User: The target is bacterial diadenosine tetraphosphate (Ap4A) hydrolase: MAQHPNPCEICARIEKIKAGTDAGFLAELPTGYAVLGDSQFFRGYTVFLCKKPAPDLEDLPPEFRFQFLREMSLVSAAVSKVIKPQKMNVESLGNMVPHLHFHLFPRRLSESEPTKPVWLCAPQGEEAEKWAFDAARDGELISQIRAEIAQVMR

The starting minibinder is: NERERRIRRFIEALLEKLEKLKERLAEQIKKVGSLDQEKLQEFNEAVKRFQEAVQKPDLDEAEIERTFEEIEDAFDDLAQEAQEKQAQ

Modelled complex:
Amino acid sequence: MAQHPNPCEICARIEKIKAGTDAGFLAELPTGYAVLGDSQFFRGYTVFLCKKPAPDLEDLPPEFRFQFLREMSLVSAAVSKVIKPQKMNVESLGNMVPHLHFHLFPRRLSESEPTKPVWLCAPQGEEAEKWAFDAARDGELISQIRAEIAQVMR
Amino acid sequence: NERERRIRRFIEALLEKLEKLKERLAEQIKKVGSLDQEKLQEFNEAVKRFQEAVQKPDLDEAEIERTFEEIEDAFDDLAQEAQEKQAQ
Repeated sequence: MAQHPNPCEICARIEKIKAGTDAGFLAELPTGYAVLGDSQFFRGYTVFLCKKPAPDLEDLPPEFRFQFLREMSLVSAAVSKVIKPQKMNVESLGNMVPHLHFHLFPRRLSESEPTKPVWLCAPQGEEAEKWAFDAARDGELISQIRAEIAQVMR
Repeated sequence: NERERRIRRFIEALLEKLEKLKERLAEQIKKVGSLDQEKLQEFNEAVKRFQEAVQKPDLDEAEIERTFEEIEDAFDDLAQEAQEKQAQ
């Protein structure tokens, strides 16, 4: 199994989850962790982190791989049910952080550029900081997504 | 304090976004002639609730976000109607 570079942002986030210090934690599933993304410019932006530090899907044992994909799909459905977006964008690029993870971006018509890819329209610099995840502001969102993940995992 | 400054920057971002939503709504109406009056009323009422939330002396960031989401929900309904009318 291929190893990823050290340090790894995904591994670091998982250690925070295990320590109980990740305020954006949503759920632990058999193959991964669901967490709110560090920016909430796209409200409900969620990341599904693979428990295995494999760089690509084909590096996962087939049974684990299919369960990982199934769980990602269920998390996406839960987020979609809470946000009711026009579309969910599902991304797994990993060019900068090879440890497998999925980005789940709810896209809405109220966005300034709703038809453009996330990386063409996400805010940068000081504007991006205005949308940073905040536990007080985002607590209701966390509670709603947690409840929906529990429901779909029934 | 620092928390209040952060909340006020968030409010500024939301106010800027609201101005753009109003401009886009006006453009949509020009393109299709008219939109459902009940949906327009829901949008205006959502804006009022948001404005009331940001004017409270004891700012509640969760309430501010919730009331703004109501604006976005109402806008999405209007934008969907406008798209359907343009496709006809």

Where do they meet?

Reply: Binder helices 1 and 3 cover the target's Trp131, its loop from Arg108 to Ser112, and a charged patch including Arg43, Asp134, Arg137 and Glu140. All structures and binding effects here are computed predictions, not laboratory measurements.

User: What's the likely effect of the binder mutations E61D, E65W and F75V?

Reply: Likely no real change, so the start remains the running best. On helix 3, Asp61 and Trp65 give up salt bridges to target Arg137 and Arg43, and Val75 no longer reaches target Leu109. Trp65 adds packing against target Gln40 and Trp131, which may compensate.

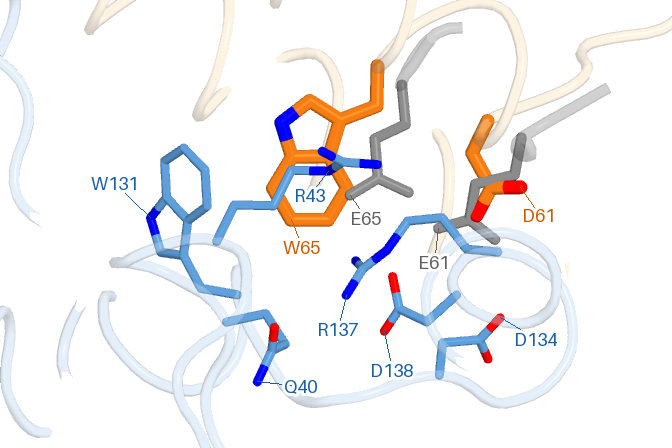
E65W and E61D near target Arg43, Trp131 and Arg137, with old side chains gray, new ones orange and target residues blue. In every panel, a dashed line is a polar contact in that particular model; the description keeps to bonds found in a majority of the models.

User: Claim: the R24Y, A79W mutant binds better than the running best. Agree or disagree?

Reply: Disagree; it is predicted to bind far worse, with no reliable pose. Arg24 on helix 1 normally hydrogen-bonds to the target backbone from Leu109 to Glu111, while Ala79 rests on Leu109. Two aromatic rings may crowd this loop.

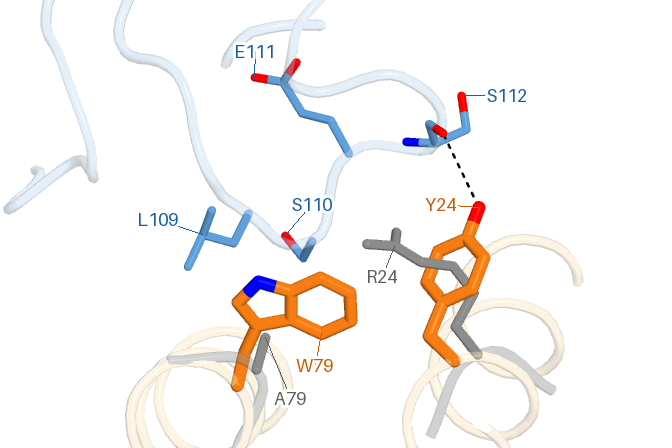
R24Y and A79W beside target Leu109 to Ser112.

User: Do L14I and L21A improve complementarity with the target?

Reply: No, predicted binding worsens. Ile14 still meets target Trp131, but Ala21 only grazes target Ser110, and Arg24 loses its bond to that serine's backbone. Shortening Leu21 may loosen helix 1's hold on the loop.

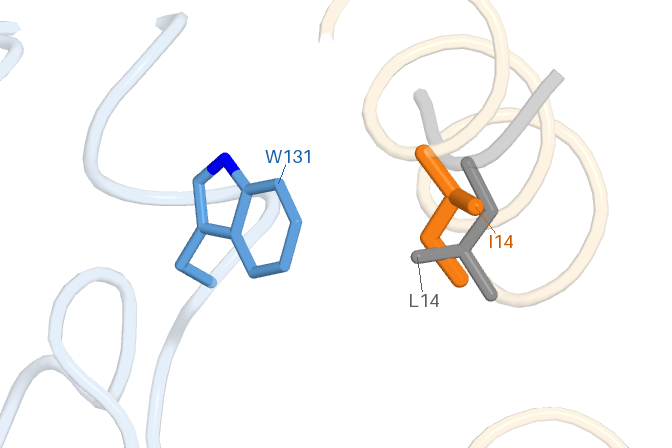
L14I beside target Trp131.

User: What do F10Y and E69Q do to complex formation?

Reply: They are predicted to favor it, and this mutant becomes the running best. Tyr10, like the phenylalanine, lies against target Trp131 and Arg137. Gln69 trades a salt bridge with target Arg43 for hydrogen bonds to both Arg43 and Arg108. Linking two arginines may help, but neither mutation is tested alone.

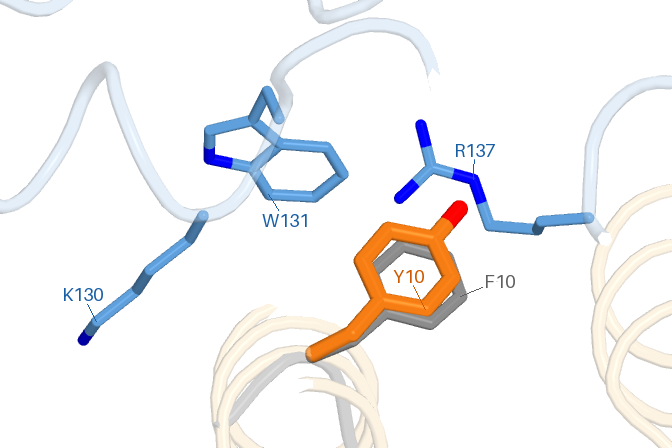
F10Y with target Lys130, Trp131 and Arg137.

User: What should we expect from Y10R, E19A and Q80E?

Reply: Likely a loss in binding. Arg10 keeps the packing and bonds to the backbone of target Lys130, but brings positive charge near target Arg137, a plausible penalty. Binder Glu65 also loses its salt bridge. Positions 19 and 80 make little or no contact either way.

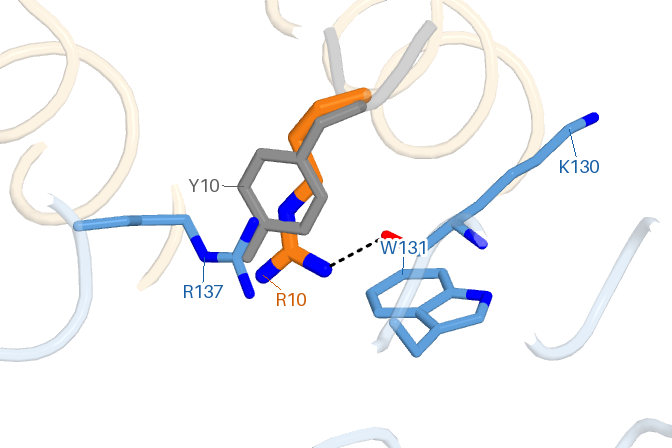
Y10R with target Lys130, Trp131 and Arg137.

User: Suppose I claim K20E with E72A beats the running best. Do you agree?

Reply: Yes, modelled binding improves, and both carry forward. Lys20 has no steady contact, whereas Glu20 hydrogen-bonds to target Ser112. Ala72 surrenders bonds to target Arg108 and Ser110, but binder Lys17 gains bonds to Ser110 and Ser112, and binder Asp76 gains one to Ser110. The loop appears better held by this rearranged network.

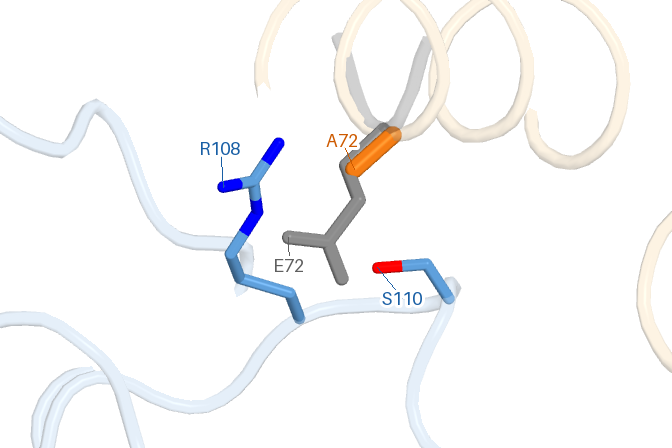
E72A beside target Arg108 and Ser110.

User: Do K17S, D73K and A79M improve the fit?

Reply: No, predicted binding falls sharply, and no dependable pose emerges. Serine is probably too short for Lys17's loop bonds, and Lys73 replaces the salt-bridge partner of target Arg108 with a like charge. Met79 also adds bulk where alanine meets target Leu109.

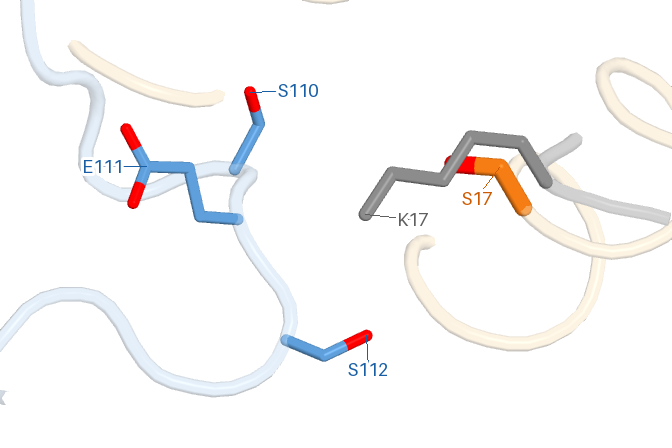
K17S beside target Ser110, Glu111 and Ser112.

User: Predict how E65W, D76W and Q80L affect complex formation.

Reply: It is predicted to be strongly disfavored, with the pose uncertain. Gln80 hardly contacts the target, and Trp65 is tolerated in the earlier mutant. That casts suspicion on losing Asp76, which pairs with target Arg108 and hydrogen-bonds to Ser110.

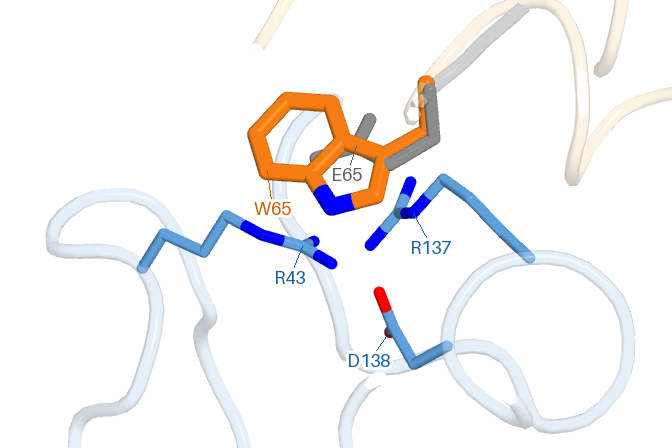
E65W, laid onto the earlier design's pose, near target Arg43, Arg137 and Asp138.

User: What's the likely effect of L14F, E61Q and A62Y?

Reply: Likely a large loss. Phe14 still touches target Trp131, but binder Tyr10 loses that contact. Gln61 gives up packing on target Arg137, and Tyr62 meets target Glu140 while binder Arg66 loses its salt bridge there. The larger rings may displace useful neighbors.

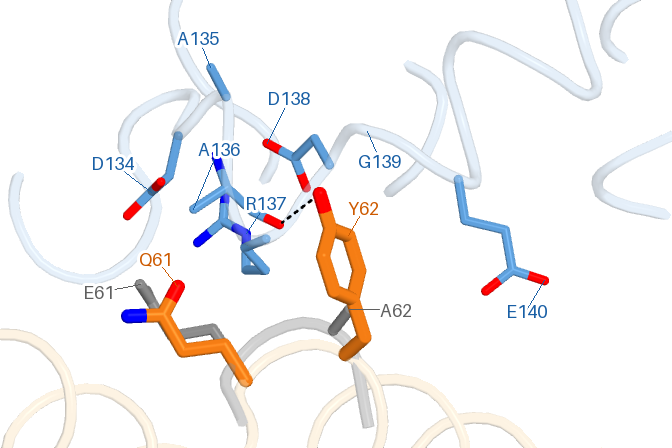
E61Q and A62Y along target Asp134 to Glu140.

User: Claim: R24T with R66K makes a better binder. Agree?

Reply: Disagree; it is expected to bind worse. Thr24 loses all of the arginine's bonds to the target loop backbone. Lys66 stays positive but no longer pairs with target Glu140, suggesting that arginine's reach and shape matter beyond charge.

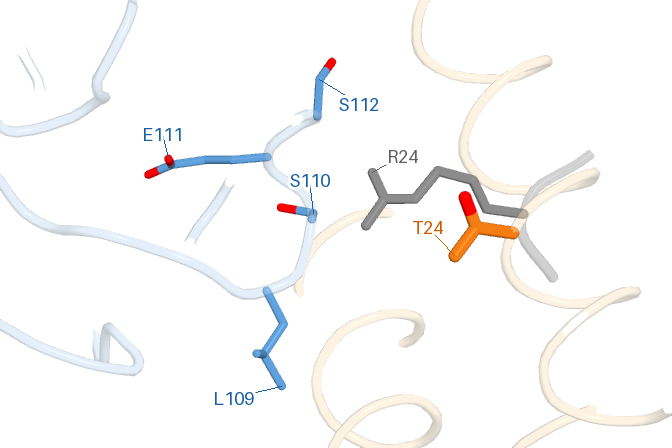
R24T beside target Leu109 to Ser112.

User: Do K17S and E65D improve complementarity?

Reply: No, computed binding worsens. Ser17 loses the bonds to target Ser110 and Ser112, while Asp65 preserves the salt bridge to target Arg43. The serine is the likelier cause.

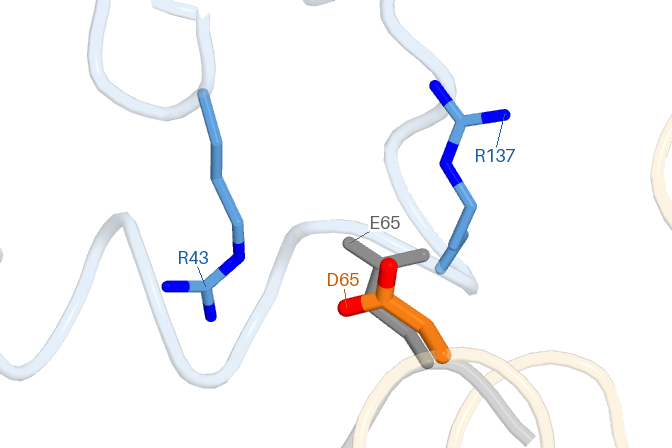
E65D with target Arg43 and Arg137.

User: How does complex formation respond to E61R and R66I?

Reply: It is predicted to be disfavored. Arg61 turns repulsion from target Asp134 into a salt bridge, but sits near the positive Arg137. Ile66 abandons target Glu140. The new ion pair apparently cannot cover those costs.

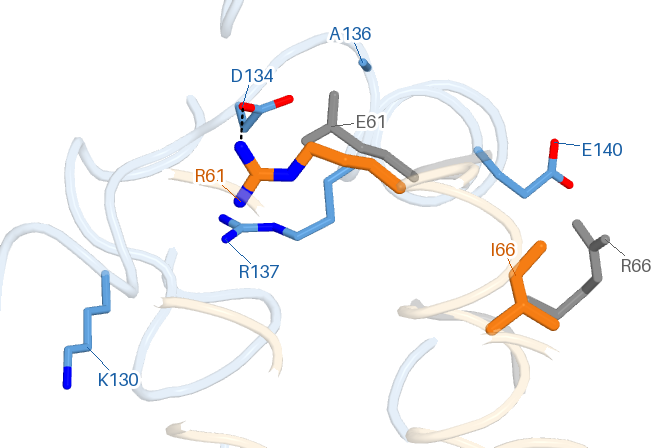
E61R and R66I near target Asp134, Arg137 and Glu140.

User: What are A13R and E65F likely to do?

Reply: Likely weaken binding greatly, leaving no trustworthy pose. Ala13 fits against target Trp131, where arginine may lack room, and Phe65 cannot form a salt bridge with target Arg43. Their shares of the loss are unclear.

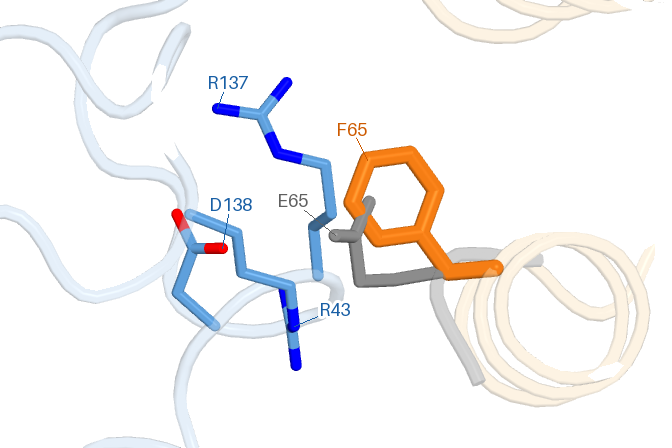
E65F near target Arg43, Arg137 and Asp138.

User: Claim: Q69E with F75A outdoes the running best. Agree or disagree?

Reply: Disagree; predicted binding is far worse. Glu69 forms salt bridges with target Arg43 and Arg108, but Ala75 loses the ring's packing on target Leu109 and Ser110. Binder Lys17 and Glu20 lose loop contacts too. Since valine is tolerated at 75 earlier, alanine may simply be too small.

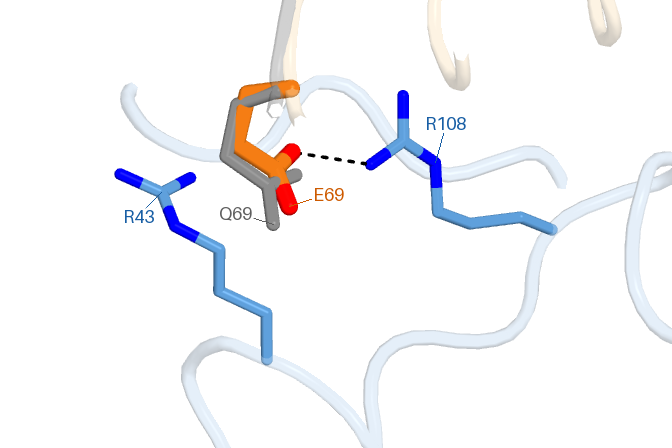
Q69E with target Arg43 and Arg108.

User: Do K17H, E65Y and D73Y make a better fit?

Reply: No, modelled binding drops steeply. His17 keeps only the bond to target Ser110. The tyrosines pack against target arginines but forfeit the salt bridges to Arg43 and Arg108. Binder Ala13 and Leu14 also lose target Trp131, suggesting a shifted interface.

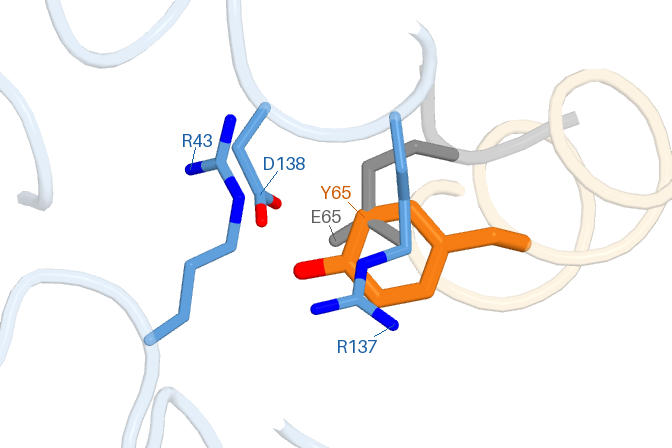
E65Y near target Arg43, Arg137 and Asp138.

User: Predict the outcome of R9L, E61G and E65D for complex formation.

Reply: It is predicted to be favored, making this the running best. Arg9 only brushes target Lys130, whereas Leu9 packs against Glu129 and Lys130. Gly61 removes an acid near target Asp134, and Asp65 retains the salt bridge to target Arg43. Added packing and less repulsion could both contribute.

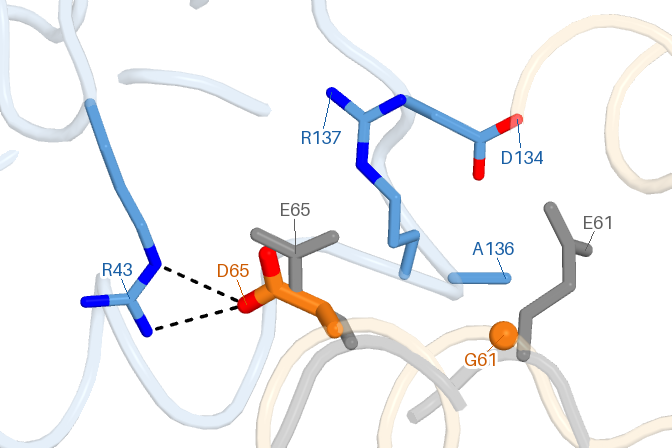
E65D and E61G near target Arg43, Asp134 and Arg137.

User: Which design is best overall?

Reply: That last mutant, carrying R9L, F10Y, K20E, E61G, E65D, E69Q and E72A. It has a confidently modelled interface and is predicted to bind far better than the start: NERERRIRLYIEALLEKLEELKERLAEQIKKVGSLDQEKLQEFNEAVKRFQEAVQKPDLDGAEIDRTFQEIADAFDDLAQEAQEKQAQ

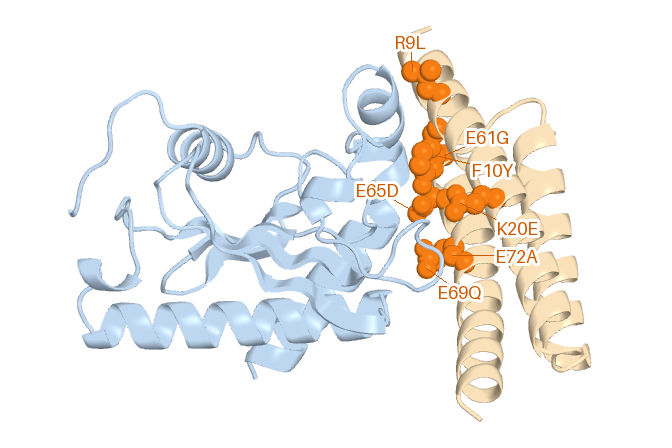
The final complex, with the target pale blue, the binder pale orange and side chains that differ from the start as orange spheres.

User: What does this target want from a binder?

Reply: Around target Lys130 and Trp131, the predictions favor close packing: leucine at binder positions 9 and 14, tyrosine at 10 and a small residue at 13. For the target loop, they favor long hydrogen-bonding side chains, namely Lys17, Glu20 and Arg24, supported by Leu21, a sizeable hydrophobe at 75 and a small Ala79.

Along helix 3, they favor acids at 65, 73 and 76 facing target Arg43 and Arg108, glutamine at 69, and Arg66 facing target Glu140. They argue against shortening the loop-binding residues, placing positive charge near the target's arginines, or adding bulk at 13, 76 or 79. Because the mutations come in groups, each single-position preference remains an inference.